How can a nanobody grip a patch that is both oily and charged? This site on an EthD family reductase from Sphingomonas mixes helices and strands, with hydrophobic side chains beside glutamates and an arginine. Covering nonpolar surface generally favors binding, while burying a polar group without a partner carries a cost.

Target: MYKIVCLIRRLPGVTPEAFRAHYEGVHAPLALSIMPALRSRVRRYVRRFPDPLAGQVDFDVMMEMWFDDKASHEAALADLSNPDVAARIAADEAHFLDRATMRVFAVEECDSLLP

Starting nanobody: QVQLVESGGGLVQAGGSLTLSCVASGRTSSISAMGWFRQAPGKEREFVAAIRWGLGYTNYADSVKGRFTISRDDAKNTVYLQMNSLKPEETAVYYCAASTSYYGWASEEDYNYWGQGTQVTVSS

All structures and binding effects here are model predictions, and experiments might disagree. Numbering runs sequentially along each chain, without an antibody scheme. Each mutant is built on and compared with the template, the best design so far. Edits are always in the binder, in or near its CDR loops.

## Mutant 1

Q: Binder Arg52 grazes target Leu77 and Leu80, while binder Tyr103 rests against target Met35, Leu80 and Ile89. What do R52E and Y103F do?

A: The mutant is predicted to bind far more weakly, with no reliable pose. Either the charge reversal or the missing hydroxyl could be responsible.

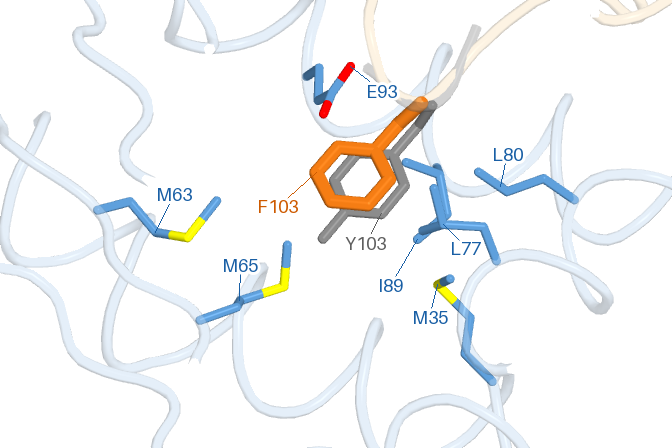
Y103F near target Met35, Leu80 and Ile89, with the old side chain gray, the new one orange and target residues blue. Dashes in these pictures mark polar contacts in a single prediction; some don't hold up in repeat predictions, and the text doesn't count them.

## Mutant 2

Q: What if Y103F comes instead with L55Y, replacing a leucine that lies against target Glu74?

A: Predicted binding is weaker and the pose uncertain. Phe103 appears in both mutants so far, which casts suspicion on it without isolating it.

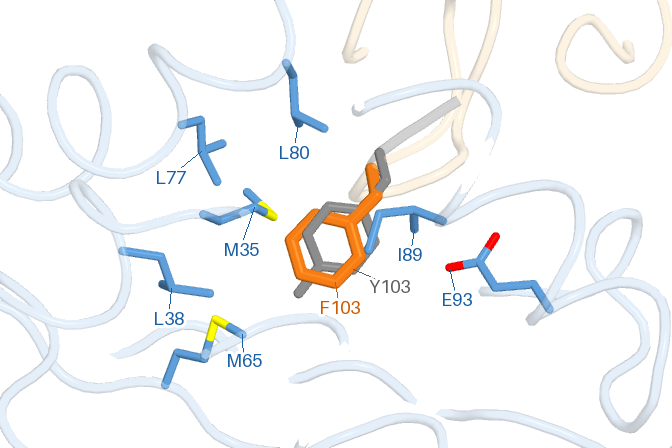
Y103F near target Leu38, Leu80 and Ile89.

## Mutant 3

Q: Binder Ser29 has no steady contact, and Leu55 meets target Glu74. How do S29D and L55E fare?

A: The pair is predicted to bind more tightly and enters the template. Glu55 reaches target Leu77 as well as Glu74, while Asp29 makes no lasting contact. The contacts explain little, since neighboring glutamates would ordinarily repel.

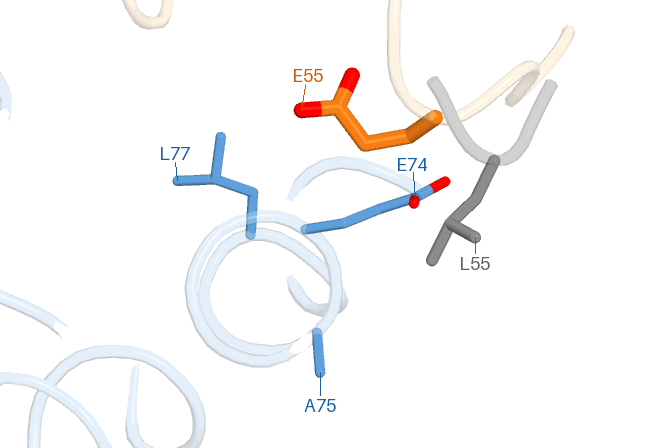
L55E beside target Glu74, Ala75 and Leu77.

## Mutant 4

Q: Binder Gly54 skims target Glu74, Ser101 skims target Glu93 and Met102, and Asn112 skims target Arg99 and Ala100. What follows from G54R, S101H and N112W?

A: Much weaker binding is predicted. His101 hydrogen-bonds to target Glu93 and Arg99, Trp112 meets target Ala100, and Arg54 finds no steady partner. The pose shifts and CDR2 loses several contacts, perhaps because of the added bulk.

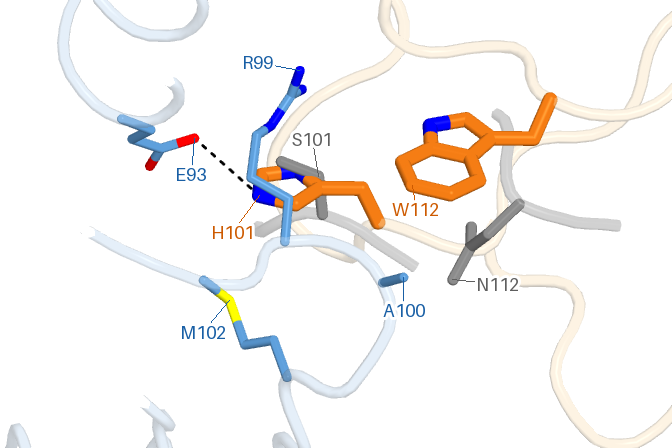
S101H and N112W near target Glu93, Arg99 and Ala100.

## Mutant 5

Q: What does Y103T do alone, replacing the ring against target Met35, Leu80 and Ile89?

A: This mutant is predicted to bind more weakly. Of those partners, Thr103 keeps only Leu80, so lost hydrophobic contact is the likely cost.

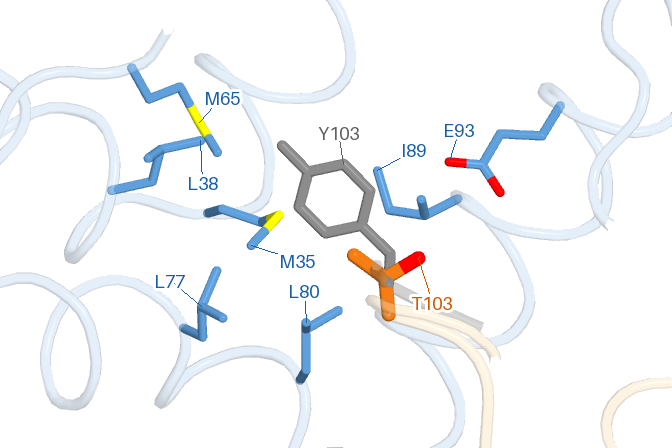
Y103T among target Met35, Leu80 and Ile89.

## Mutant 6

Q: Binder Gly54 brushes target Glu74, and Ala106 touches target Pro83 and Ala87. What if G54H and A106L accompany Y103T?

A: The trio is predicted to bind far more tightly and becomes the template. Thr103 now contacts target Leu80 and Ile89 and hydrogen-bonds to Glu93. Leu106 covers target Ser81 and Pro83, while His54 only grazes Glu74. Binder Tyr57 and Asn59 gain hydrogen bonds to the target backbone. Threonine's value evidently depends on the accompanying edits, whose shares cannot be separated.

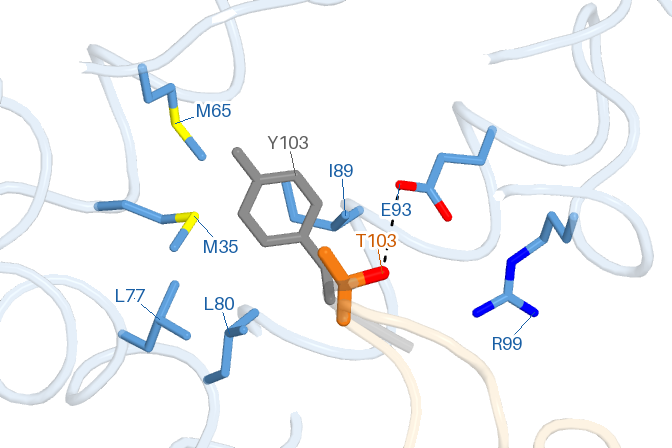
Y103T near target Leu80, Ile89 and Glu93.

## Mutant 7

Q: Binder Gly104 lightly touches target Arg99, and Leu106 covers target Ser81 and Pro83. What about G104S with L106V?

A: Binding is predicted to weaken. Ser104 hydrogen-bonds to Arg99, but Val106 trades target Ser81 for Ala86, and binder Asn59 loses its bond to the Ser81 backbone. These losses may outweigh the gain.

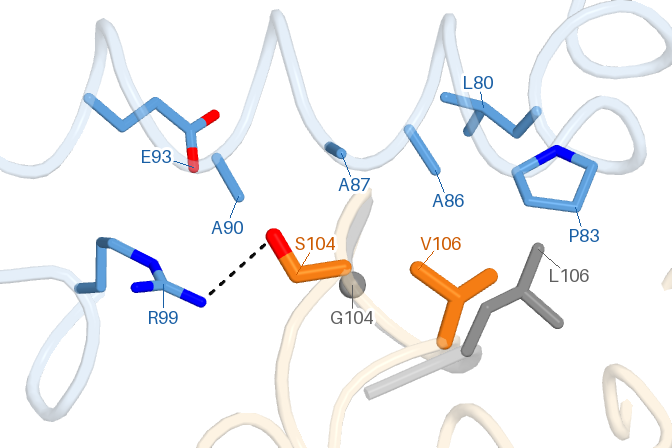
L106V and G104S near target Pro83, Ala86 and Arg99.

## Mutant 8

Q: Binder Arg52 grazes target Leu77 and Leu80, and Glu55 contacts Glu74 and Leu77. Binder Trp105 covers target Leu80 and Ser81, hydrogen-bonding to the Leu80 backbone. How do R52L, E55S and W105T fare?

A: They are predicted to bind much more weakly, without a dependable pose. Losing the large indole is one plausible cause.

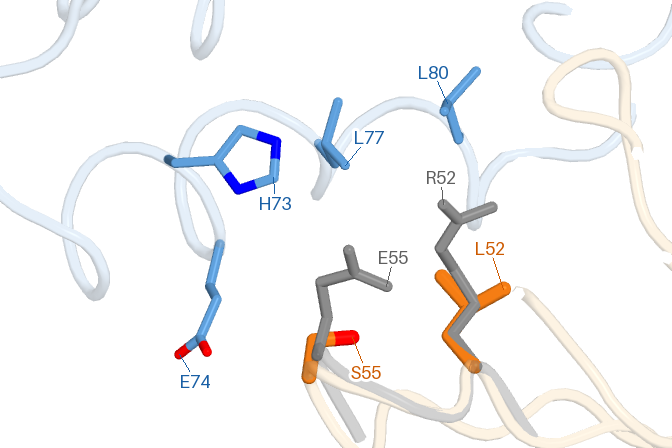
E55S and R52L, laid onto the template's pose, near target Glu74, Leu77 and Leu80.

## Mutant 9

Q: Binder Glu55 lies against target Glu74 and Leu77, while Thr103 contacts target Leu80, Ile89 and Glu93. What do E55Y and T103R bring?

A: The prediction is far weaker binding, and the placement is uncertain. Either larger side chain might crowd the interface.

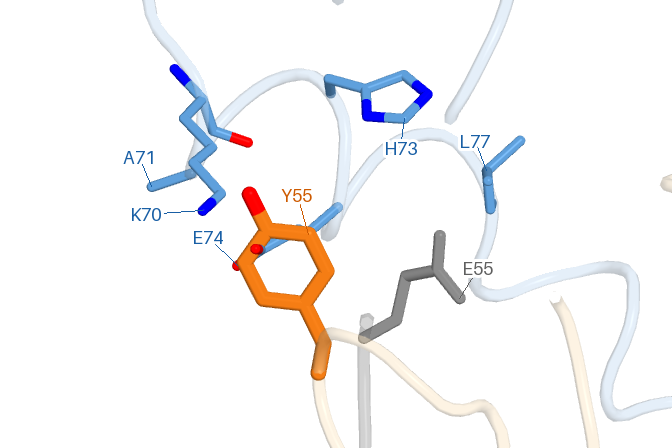
E55Y, laid onto the template's pose, near target Lys70, Glu74 and Leu77.

## Mutant 10

Q: And with E55L alongside T103R, at the same two contact points?

A: Again, predicted binding falls sharply and no trustworthy pose emerges. The starting design accommodates Leu55, so Arg103 is the likelier culprit, perhaps too long and too charged for this spot.

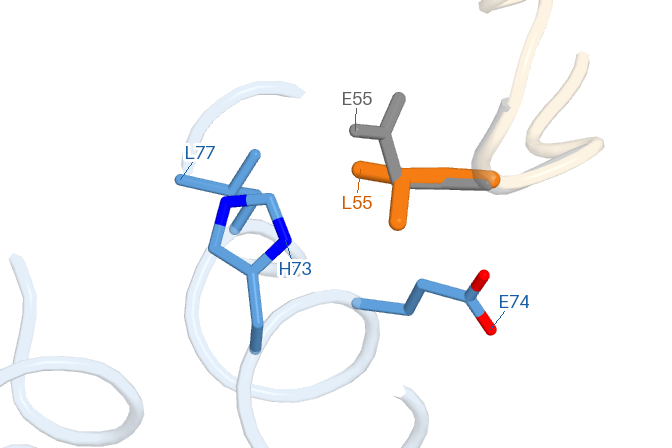
E55L, laid onto the template's pose, near target His73, Glu74 and Leu77.

## Mutant 11

Q: In the template, binder Ser101 hydrogen-bonds to target Arg99. What does S101L change?

A: It is predicted to bind more tightly, and the edit is kept. Leu101 lies against Arg99, which now hydrogen-bonds to binder Thr103. Leucine probably suits arginine's nonpolar stem while threonine serves its polar tip.

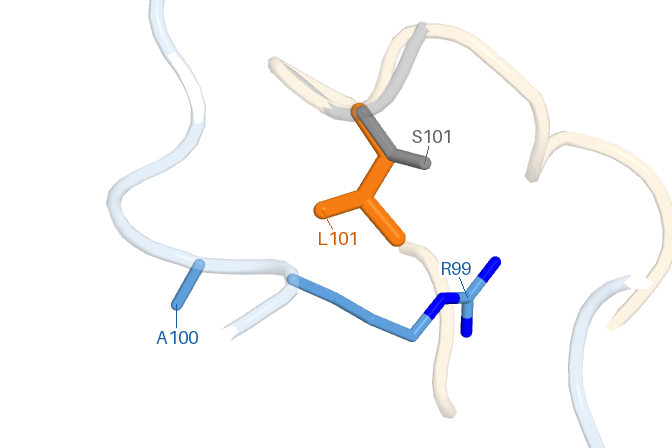
S101L beside target Arg99 and Ala100.

## Mutant 12

Q: Binder Tyr57 contacts target Glu74 and Ala78. Binder Tyr102 sits among target Cys6, Met65, Leu77 and Val104, hydrogen-bonding to His73, and binder Asp110 forms a salt bridge with target Arg99. What happens with Y57R, Y102W and D110S?

A: Far weaker binding is expected, with no credible pose. Three contact points change together, so none can be singled out.

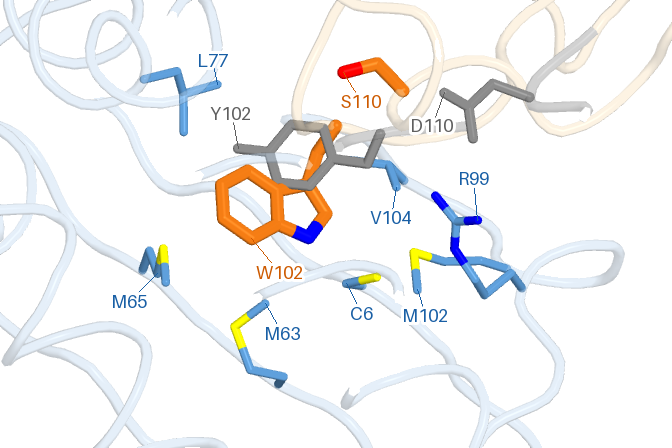
Y102W and D110S near target Cys6, Met65, Arg99 and Val104.

## Mutant 13

Q: Binder Tyr57 hydrogen-bonds to the target's Glu74 backbone, and Thr103 to target Glu93 and Arg99. What do Y57F and T103I do?

A: The mutant is predicted to bind more weakly. Both new side chains retain the packing, and Phe57 adds target Leu77, but those hydrogen bonds vanish. At least one hydroxyl probably matters.

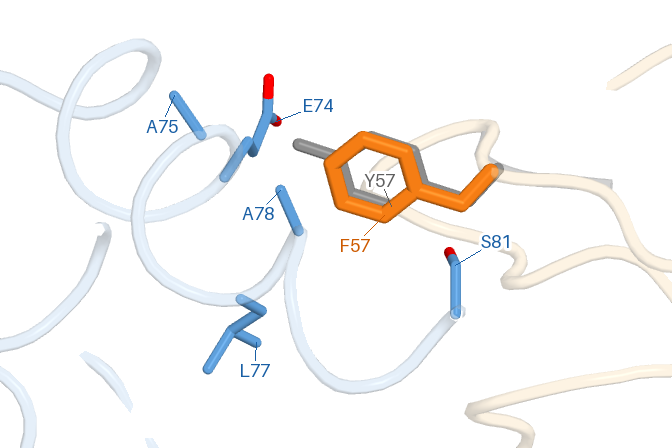
Y57F near target Glu74, Leu77 and Ala78.

## Mutant 14

Q: Binder Tyr57 meets target Glu74 and Ala78, Leu101 meets target Arg99, and Tyr102 nestles by target Cys6 and Met65. How do Y57L, L101P and Y102R compare?

A: Predicted binding is much weaker, and the pose is unresolved. Proline may distort the loop, or arginine may suit the oily pocket poorly; Tyr57's hydroxyl is also gone.

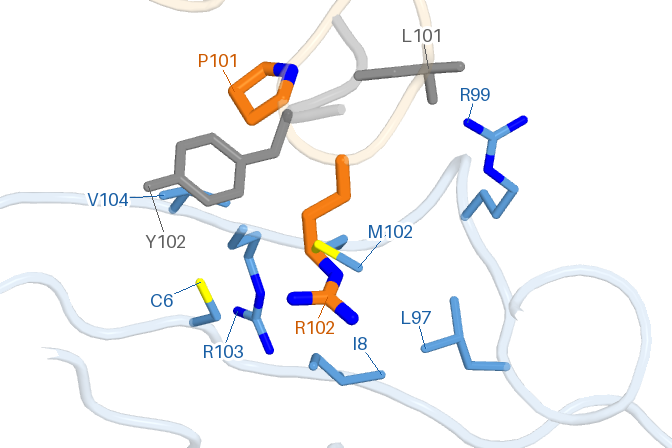
Y102R and L101P, laid onto the template's pose, near target Cys6, Arg99 and Val104.

## Mutant 15

Q: Binder Thr103 contacts target Leu80, Ile89, Glu93 and Arg99, and Asp110 pairs with that arginine. What comes of T103S and D110N?

A: Despite their chemical modesty, they are predicted to bind far more weakly. Ser103 makes only faint contacts, Asn110 offers just a hydrogen bond, and the pose shifts, moving CDR2 toward target Lys70. Losing both a methyl group and a charge may loosen CDR3.

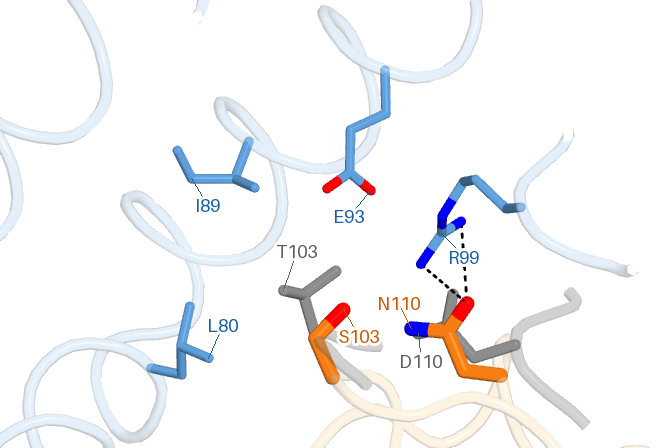
T103S and D110N near target Leu80, Ile89, Glu93 and Arg99.

## Mutant 16

Q: Binder Trp105 covers target Leu80 and Ser81 and bonds to the Leu80 backbone. What is the effect of W105F?

A: Weaker binding is predicted. Phe105 keeps only Ser81, probably because its ring is smaller and lacks the indole's hydrogen-bond donor.

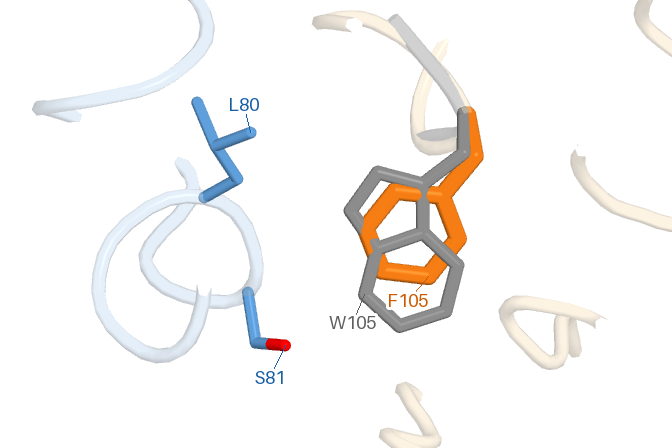
W105F beside target Leu80 and Ser81.

## Mutant 17

Q: What if D110Y replaces the binder's salt bridge partner for target Arg99?

A: It is predicted to bind more weakly. Tyr110 leans on target Ala90 and Arg99, but the salt bridge disappears, as does binder Thr103's bond to Arg99. Packing apparently cannot make up for them.

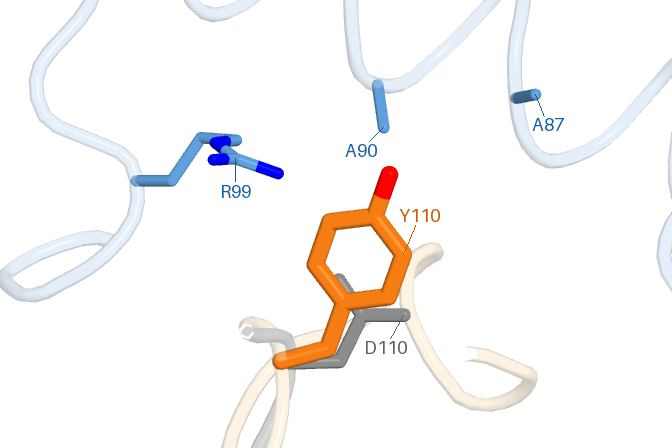
D110Y near target Ala87, Ala90 and Arg99.

## What the target wants

Mutant 11 is the best overall, carrying S29D, G54H, L55E, S101L, Y103T and A106L. It is predicted to bind far more tightly than the start, with a confidently modelled interface.

Final nanobody: QVQLVESGGGLVQAGGSLTLSCVASGRTDSISAMGWFRQAPGKEREFVAAIRWHEGYTNYADSVKGRFTISRDDAKNTVYLQMNSLKPEETAVYYCAASTLYTGWLSEEDYNYWGQGTQVTVSS

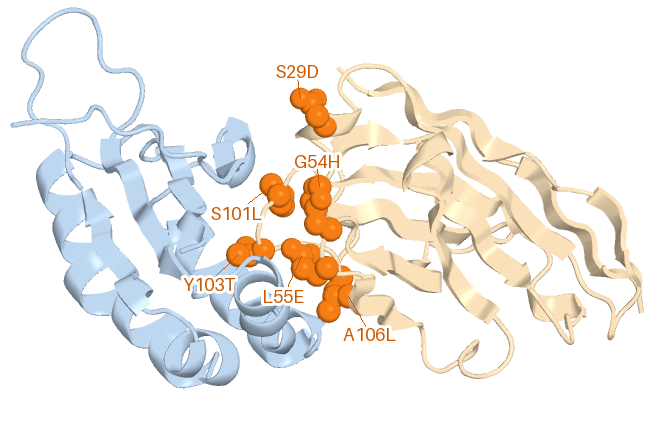
The final complex, target pale blue and binder pale orange, with side chains that differ from the start as orange spheres.

The predictions favor CDR3 side chains that combine packing with a well-placed polar group. Binder Tyr102 fills the hydrophobic pocket and bonds to target His73, Trp105 bonds to the target's Leu80 backbone, and Thr103 links nonpolar surface to target Glu93 and Arg99. Threonine is favored here only in the company of His54 and Leu106, the latter covering target Ser81 and Pro83. Target Arg99 appears to want both a negative partner at binder position 110 and a leucine at 101.

In CDR2, the favored arrangement has Glu55 against target Glu74 and Leu77, with Tyr57 and Asn59 bonding to the target backbone. The predictions argue against shrinking Trp105 or neutralizing Asp110 and, less firmly because the edits come in groups, against arginine at 103, replacing Tyr102, or removing the hydroxyls at 57 and 103.